# How a nanobody recognizes an archease-like protein

Target, an archease-like protein from Thalassiosirophycidae: MEPSSDKQQQRQITDEATPTQTTTNATTKINKQIQQSNPGVPPQGAQFEYLNHPADIILHSWGTDLPSSLCNIALCMFGYITSLESISTNEAESNEHGSHMVAEGHDMRSLVYSFLDEWLYNFHAFDFVANAITIEEINLDKWTVVSSGKGEVMDISRHPQGMEVKAITYSGMRIDEKEGRVDIYVVVDI

Starting nanobody: QVQLQESGGGLVQAGGSLRLSCAASGNTSGIVEVGWYRQAPGKERELVASITSDGSTNYADSVKGRFTISRDNAKNTVYLQMNSLKPEDTAVYYCAALAFEYVDPDSPDFLPEDYWGQGTQVTVSS

Predicted starting complex, target first:
Amino acid sequence: MEPSSDKQQQRQITDEATPTQTTTNATTKINKQIQQSNPGVPPQGAQFEYLNHPADIILHSWGTDLPSSLCNIALCMFGYITSLESISTNEAESNEHGSHMVAEGHDMRSLVYSFLDEWLYNFHAFDFVANAITIEEINLDKWTVVSSGKGEVMDISRHPQGMEVKAITYSGMRIDEKEGRVDIYVVVDI
Amino acid sequence: QVQLQESGGGLVQAGGSLRLSCAASGNTSGIVEVGWYRQAPGKERELVASITSDGSTNYADSVKGRFTISRDNAKNTVYLQMNSLKPEDTAVYYCAALAFEYVDPDSPDFLPEDYWGQGTQVTVSS
């Protein structure tokens, strides 16, 4: 946590050779299990949690870098909707509904907003729940993220129902980038 | 609405140890992360260690293996155990907390707010 009234991340330009963007693709998967965490309870080992909010819920994810924390905030959202450990990989449904998700913003907060909002819209439109998220490309000069996911279409006869997630919000959003650690906090309307 | 009070600083010889404490009071139920920062004269304030509500910790490379952050929830207190101290660890150490709370009684907004202690001096002599 840093003492700042501005949450916007500083980008640095140096005279050395342009720092190699060590941005790597990231993939995070929550494996299907016989014994499953309930919706709204993080699976064992997950790098996300749910924090209390008076009316809604705070999604909190972390990772060693921004791409990994983005994977985890999306999985955090889906884990509130259903049990991620109940989700199988359906290749046809994944190819149809989980490929080439493009998010654009103009700063870090709007990028994170757009990233989650694309996945949430996709769920509202098609009932597709990803238990694996891949960040295919991230560009912090243009503020774009391309991602994909594997999973299946949610079916109440096969997947436990958690809570409805109605919208991503800005008002509680915080992104903390530290050496070797990125934390994302997002309040979602429920 | 959150107050943080650091203690445990002082003068110590190189190779020695100190334990800093950060006691939180006020509306502490919304605290989601506590961190220790330090600022040496003429330098920018830097993160030393942090701990989240789930117990996940993070450390600056310069202190890994020497410093340990921990939490006592019953006392609303976060500790920084500093071992194998070096002169370059000399700084004012600040406790900071991230808390979600209502920031304006006339608004329904529940927002993340940063709180800081006043700092405690740590001086490591050669």
């Amino acid at each position: 946590m840093e003492p700042s009234s501005d949450k916007q991340q500083q980008r640095q330009i140096t005279d050395e050779a342009t720092p190699t963007q060590t941005t790597t693709n990231a993939t995070t998967k929550i494996n299907k299990q016989i014994q499953q965490s309930n919706p709204g309870v993080p699976p064992q080992g997950a790098q996300f949690e749910y924090l209390n909010h008076p009316a809604d819920i705070i999604l909190h994810s972390w990772g060693t870098d921004l791409p990994s924390s983005l994977c985890n905030i999306a999985l955090c959202m889906f884990g509130y909707i259903t049990s991620l450990e109940s989700i199988s990989t359906n290749e046809a449904e994944s190819n149809e509904h989980g490929s080439h998700m493009v998010a654009e913003g103009h700063d870090m907060r709007s990028l994170v907003y757009s990233f989650l909002d694309e996945w949430l819209y996709n769920f509202h439109a098609f009932d597709f729940v990803a238990n694996a998220i891949t960040i295919e490309e991230i560009n912090l000069d243009k503020w774009t993220v391309v991602s994909s996911g594997k999973g299946e279409v949610m079916d109440i006869s096969r997947h436990p129902q958690g809570m409805e997630v109605k919208a991503i919000t800005y008002s509680g959003m915080r992104i903390d980038e530290k050496e070797g650690r990125v934390d994302i906090y997002v309040v979602v309307d429920i | 609405q959150v107050q943080l009070q650091e203690s445990g600083g002082g003068l110590v010889q190189a190779g020695g140890s100190l334990r800093l404490s950060c006691a939180a009071s006020g509306n502490t139920s919304g605290i989601v992360e506590v961190g220790w920062y330090r600022q040496a004269p003429g330098k920018e304030r830097e993160l030393v260690a942090s701990i989240t509500s789930d117990g996940s910790t993070n450390y600056a490379d310069s202190v890994k293996g020497r410093f340990t952050i921990s939490r006592d929830n019953a006392k609303n207190t976060v500790y920084l155990q500093m071992n194998s101290l070096k002169p370059e660890d000399t700084a004012v150490y600040y406790c900071a907390a991230l808390a979600f709370e209502y920031v304006d009684p006339d608004s329904p907004d529940f927002l993340p707010e940063d709180y800081w202690g006043q700092g405690t001096q740590v001086t490591v002599s050669s």

Residues are numbered sequentially along each chain, not by an antibody scheme. Every structure described here, and every gain, loss or tie in binding, is computed rather than measured.

The site consists of β-strands and adjoining loops. Target Leu51, Ile58, Tyr185 and Val187 offer a largely nonpolar surface, accompanied by charged Glu49, Arg174 and Arg181 and by loops carrying His53, Ser171 and Gly172. In the starting design, the binder's CDR2 lies by target Glu49, while CDR3 reaches from His53 to Arg174. Each variant is made from, and compared with, the best design so far, called the template.

## The CDR3 flank and the CDR2 edge

The predicted outcome of F110E with L111E is a large loss of binding. In the template, binder Phe110 rests against target His53 and Pro54, and binder Leu111 against target Ser171. The variant has no reliable pose, but charging two neighbouring hydrophobic positions plausibly spoils this packing.

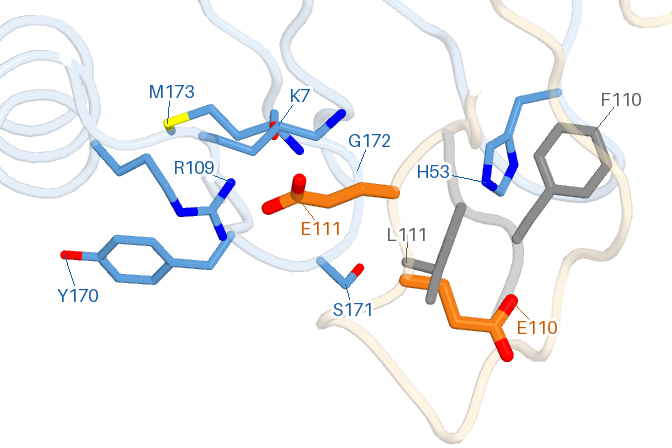
F110E and L111E overlaid on the template's pose, with old side chains gray, new ones orange and target residues, including His53 and Ser171, blue. Here and below, any dashes link polar atoms that lie close in one sampled model; the text goes by what most predictions agree on, which may be fewer bonds.

According to the model, S29F, D54T and L111E together likely enhance binding. Binder Asp54 sits close to the like charge of target Glu49, whereas Thr54 hydrogen-bonds to it, as do binder Thr52 and Ser56 in the shifted pose. Relief of repulsion is a reasonable explanation, though D54T is not isolated. Binder Phe29 makes no lasting contact, and Glu111 still meets target Ser171, which suggests F110E as the source of the previous loss. All three substitutions enter the template.

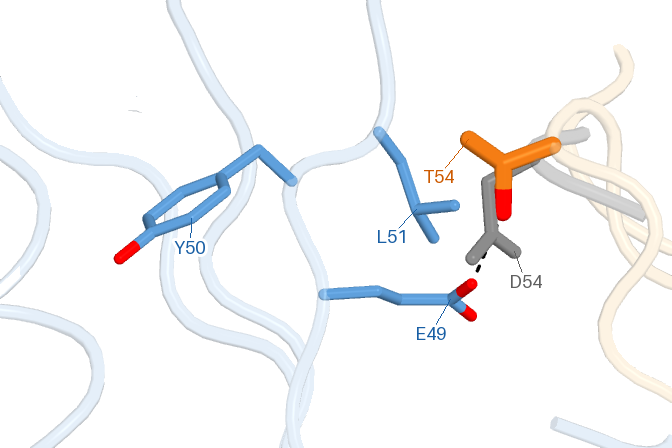
D54T near target Glu49 and Leu51, with the old binder overlaid on the new pose.

With S53A, S56R and F110H on the binder, predicted affinity falls far below the template's. No dependable pose emerges. Binder Ser53 only grazes the target, but Ser56 bonds to target Glu49, and Phe110 lies against target His53 and Val187. A bulky arginine or a more polar ring could disturb these contacts.

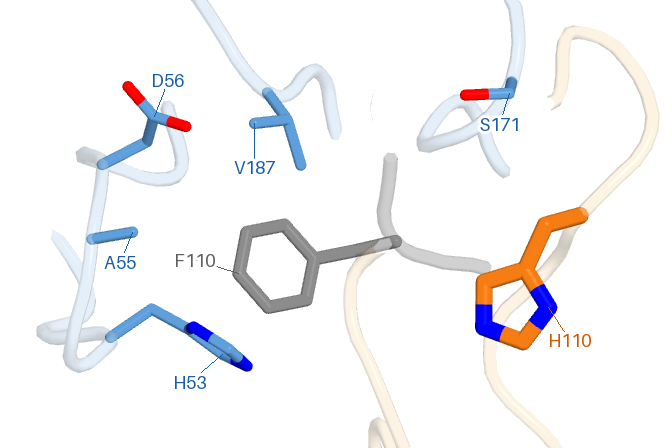
F110H overlaid on the template's pose, near target His53 and Val187.

## The nonpolar centre and its surroundings

The combination of S56A, F100A and D114N is predicted to be strongly detrimental. Binder Phe100 normally nestles among target Ile58, Gly172, Tyr185 and Val187, a space alanine cannot fill. The binder also gives up the Ser56 hydroxyl that bonds to target Glu49 and the Asp114 charge that pairs with target Arg174. The variant cannot be placed reliably, and any of these losses may contribute.

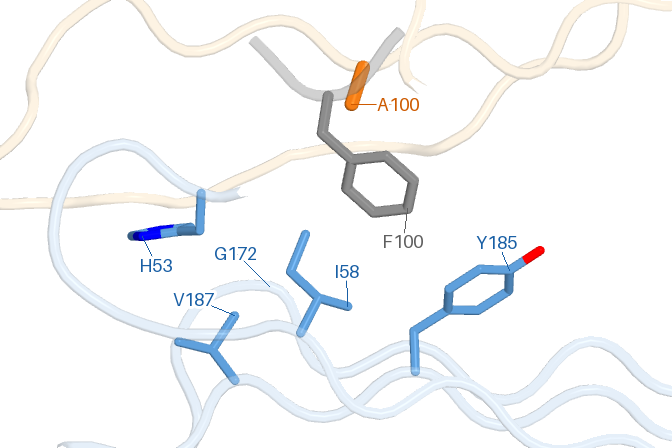
F100A among target Ile58, Gly172, Tyr185 and Val187.

Next comes G30S alone, and the result is modelled as a much looser binder than the template. Binder Gly30, in CDR1, only brushes target His53, and the variant has no convincing pose. The contacts do not explain the loss.

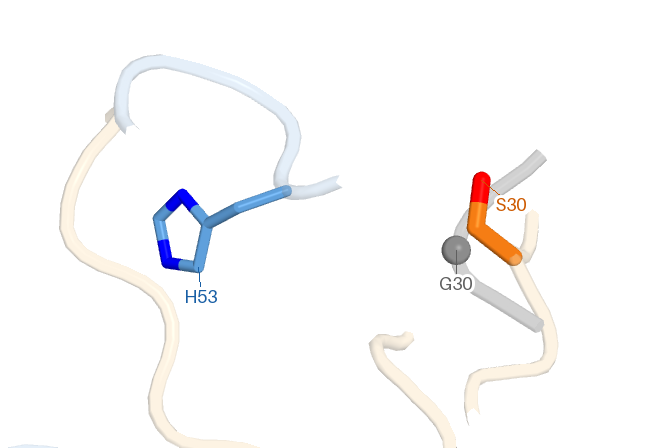
G30S beside target His53.

Introducing S50N, L98K and P112N sharply lowers predicted affinity. Binder Ser50 has no regular partner, but Leu98 lies against target Met1, Arg174 and Tyr185, and binder Pro112 against target Gly172 and Arg174. With no trustworthy pose, one can only infer that lysine is unwelcome beside the arginine, or that asparagine lacks the proline's fit and rigidity.

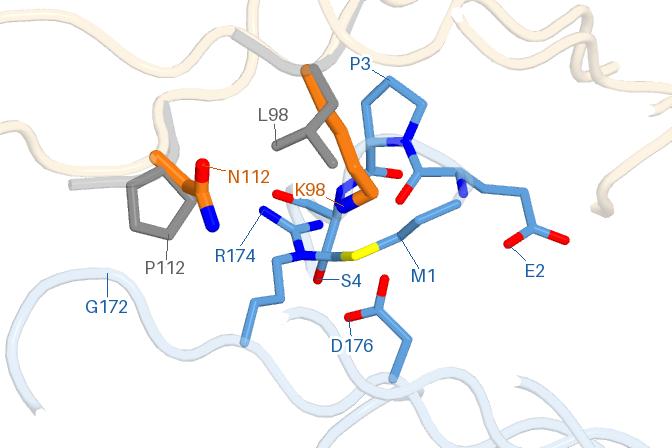
P112N and L98K overlaid on the template's pose, near target Met1, Gly172 and Arg174.

## The loops facing target Glu49 to Asp56

The computed outcome of Y102P is a gain in binding. Binder Tyr102 merely skims target Ala55, and Pro102 makes no persistent contact. Elsewhere, binder Thr54 gains packing with target Leu51 and binder Phe100 with target His53, while binder Leu98 and Glu111 lose theirs with target Arg174 and Ser171, respectively. Proline restricts the backbone, so it may act indirectly by shaping CDR3. It joins the template.

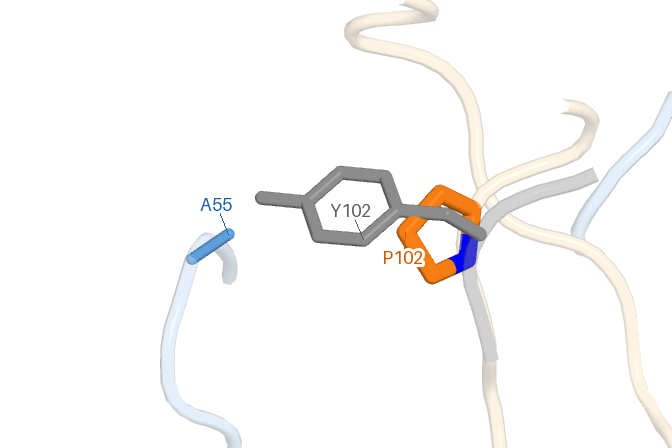
Y102P near target Ala55.

The model indicates that P108E with F110E likely diminishes binding greatly. Binder Pro108 lies at the fringe of target Asp56. Binder Phe110 leans on target His53 and Ala55, while its backbone hydrogen-bonds to target Ser171 and Gly172. The variant yields no reliable pose, and this second loss involving F110E suggests that the ring helps seat the segment.

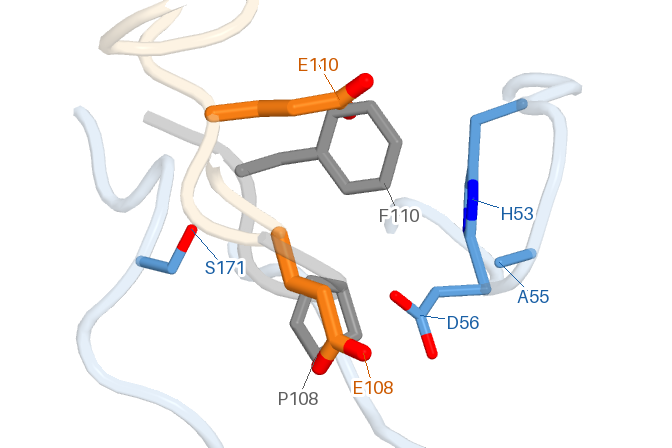
F110E and P108E near target His53, Ala55, Asp56 and Ser171.

In the variant carrying G30E, T52P and S56D, computed affinity is greatly decreased. Binder Thr52 and Ser56 both hydrogen-bond to target Glu49, and neither replacement does. The pose shifts, binder Thr54 trades target Glu49 for Asn52, and binder Glu33 comes near the like charge of Glu49. A new bond from binder Asn58 to that glutamate apparently cannot compensate, and binder Glu30 finds no steady partner.

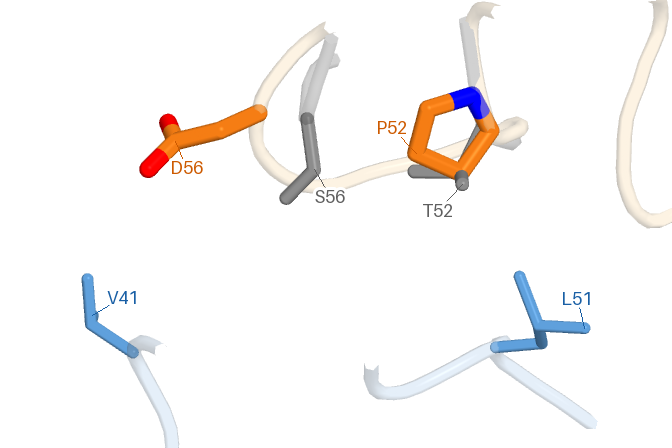
T52P and S56D with target Val41 and Leu51, the old binder overlaid on the new pose.

Together, V32T, S53V and F110S are expected to be highly detrimental. Threonine brings polarity to where binder Val32 meets target Leu51, valine adds bulk at a marginal CDR2 contact, and serine removes the binder's Phe110 ring. No credible pose results. The outcome fits a need for that ring without isolating it.

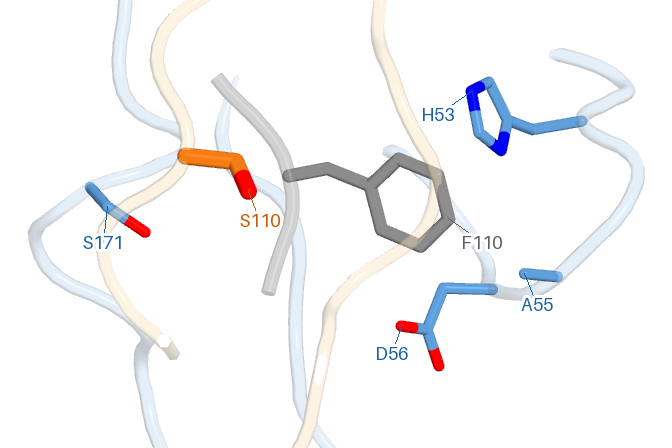
F110S overlaid on the template's pose, near target His53, Ala55 and Ser171.

When G30S is paired with P108D, the result is a tighter predicted binder than the template. Neither new residue contacts the target steadily, and binder Phe100 loses its packing with target His53, so the contacts leave the gain unexplained. G30S fares badly alone in the earlier template, so its effect may depend on binder Asp108 or Pro102. Both substitutions are carried forward.

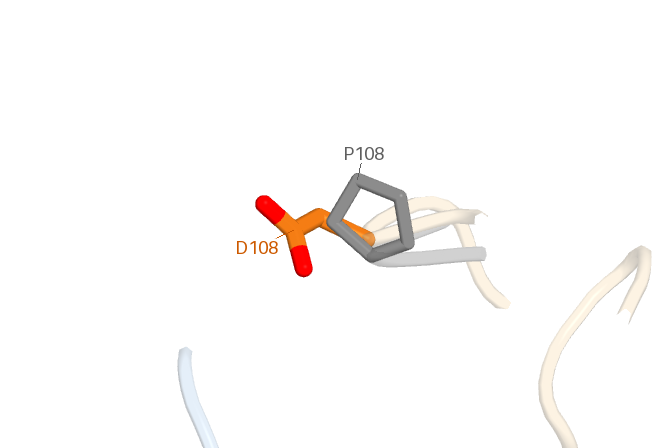
P108D, with no target residue close enough to be drawn.

## The strand surface from target Glu49 to Val187

Introducing V32I, T54S and D114L greatly lowers modelled affinity. Binder Ile32 reaches beyond target Leu51 to Ile58 and Tyr185, but binder Phe100 loses its own contact with that tyrosine. Binder Ser54 keeps the bond to target Glu49 without threonine's packing on Leu51, and binder Leu114 cannot form the salt bridge to target Arg174. The added CDR1 packing seems a poor exchange, although the individual effects cannot be separated.

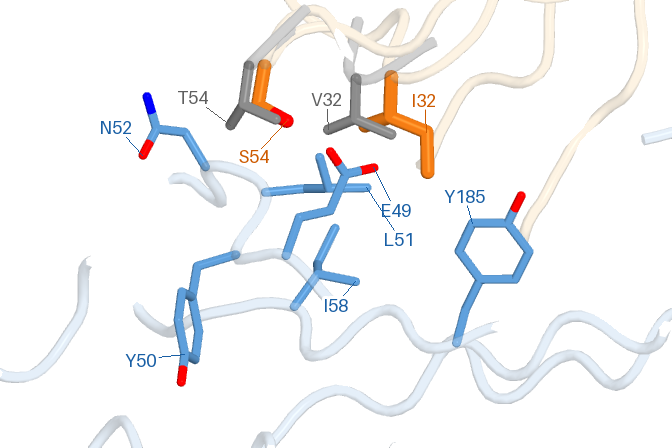
V32I and T54S near target Glu49, Leu51, Ile58 and Tyr185.

The predicted outcome of T52F is a loss of binding. Binder Thr52 both touches and hydrogen-bonds to target Glu49, whereas the phenylalanine lies against target His60 and Tyr185. The pose moves, and the backbone of binder Phe110 loses its bond to target Ser171. A small hydroxyl side chain appears to suit this position better than a large ring.

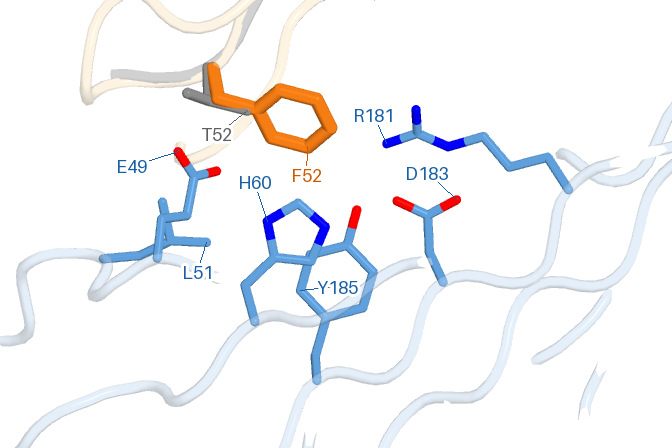
T52F near target Glu49, His60 and Tyr185, with the old binder overlaid on the new pose.

By the model's estimate, S56P with F100Y likely has no real effect on binding. Binder Pro56 replaces the hydrogen bond to target Glu49 with packing against Glu49 and Trp62. Binder Tyr100 stays on target Ile58 and Gly172 and bonds to the Gly172 backbone, but loses contact with Tyr185 and Val187. These exchanges may roughly cancel, and the template is unchanged.

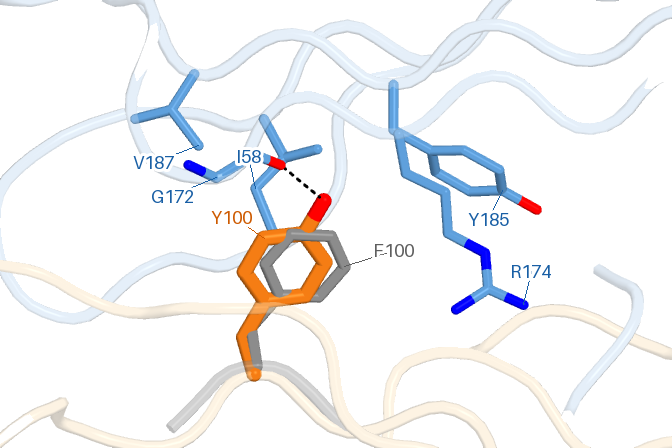
F100Y among target Ile58, Gly172, Tyr185 and Val187, with the old binder overlaid on the new pose.

With F100L alone, predicted affinity drops far below the template's. Leucine keeps target Ile58 and Gly172 and adds His53, but no longer packs against Tyr185 or Val187. The tyrosine variant gives up the same contacts without a net penalty, which suggests that an aromatic ring, or tyrosine's compensating hydrogen bond, supplies something leucine cannot.

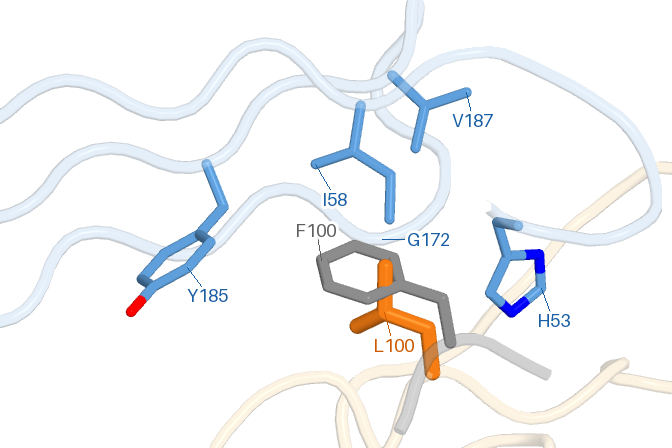
F100L among target His53, Ile58, Gly172, Tyr185 and Val187.

On its own, S56D is predicted to be severely detrimental. The binder's aspartate rests on target Trp62, serine's bond to target Glu49 disappears, and the pose shifts. Because the proline variant also lacks that bond yet matches the template, the likelier cause is a negative charge placed near Glu49.

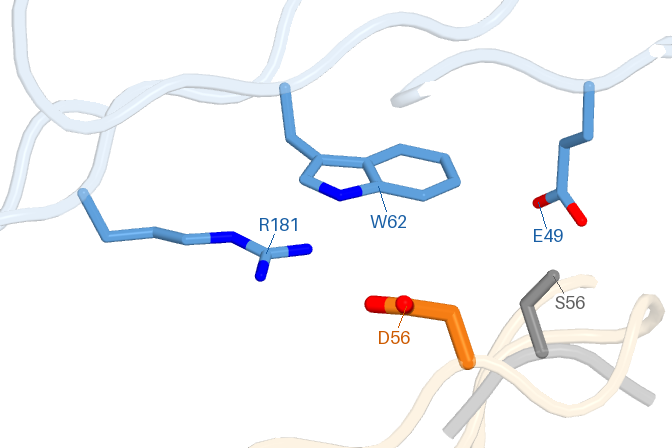
S56D near target Glu49, Trp62 and Arg181.

## The interface as a whole

The best design carries S29F, G30S, D54T, Y102P, P108D and L111E. It is predicted to bind far better than the starting nanobody, and its interface is modelled with confidence.

Final nanobody: QVQLQESGGGLVQAGGSLRLSCAASGNTFSIVEVGWYRQAPGKERELVASITSTGSTNYADSVKGRFTISRDNAKNTVYLQMNSLKPEDTAVYYCAALAFEPVDPDSDDFEPEDYWGQGTQVTVSS

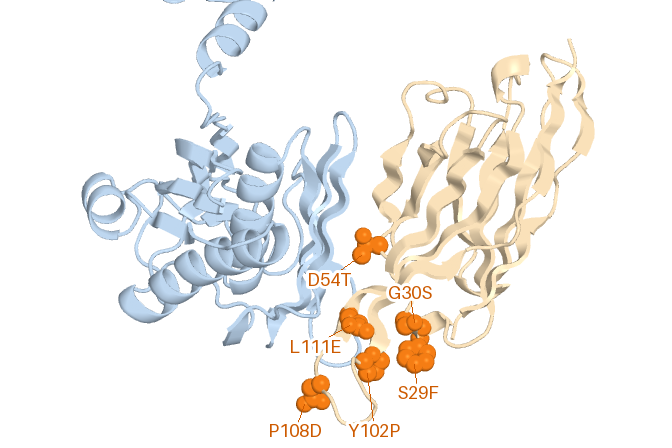
The final complex, with the target pale blue, the binder pale orange and side chains that differ from the start as orange spheres.

Around target Glu49, the predictions favor small, uncharged hydrogen-bond donors: binder Thr52, Thr54 and Ser56. Proline at 56 is tolerated in the company of F100Y. Acidic side chains at 54 or 56 and a bulky ring at 52 are best avoided.

On the nonpolar surface they favor an aromatic residue at binder position 100, against target Ile58 and Gly172. They also favor binder Phe110 beside target His53, its backbone bonded to target Ser171 and Gly172. Every variant replacing this ring fares badly, although each carries other substitutions too.

Evidence from combined substitutions likewise supports keeping binder Val32 on target Leu51, and the binder's nonpolar Leu98 and Pro112 and acidic Asp114 around target Arg174. Binder Glu33 and Asn58, never varied, add hydrogen bonds to target Tyr185 and Arg181, respectively. The predictions favor preserving these contacts and seeking further gains at peripheral loop positions, such as binder 102 and 108, where a substitution may help without touching the target.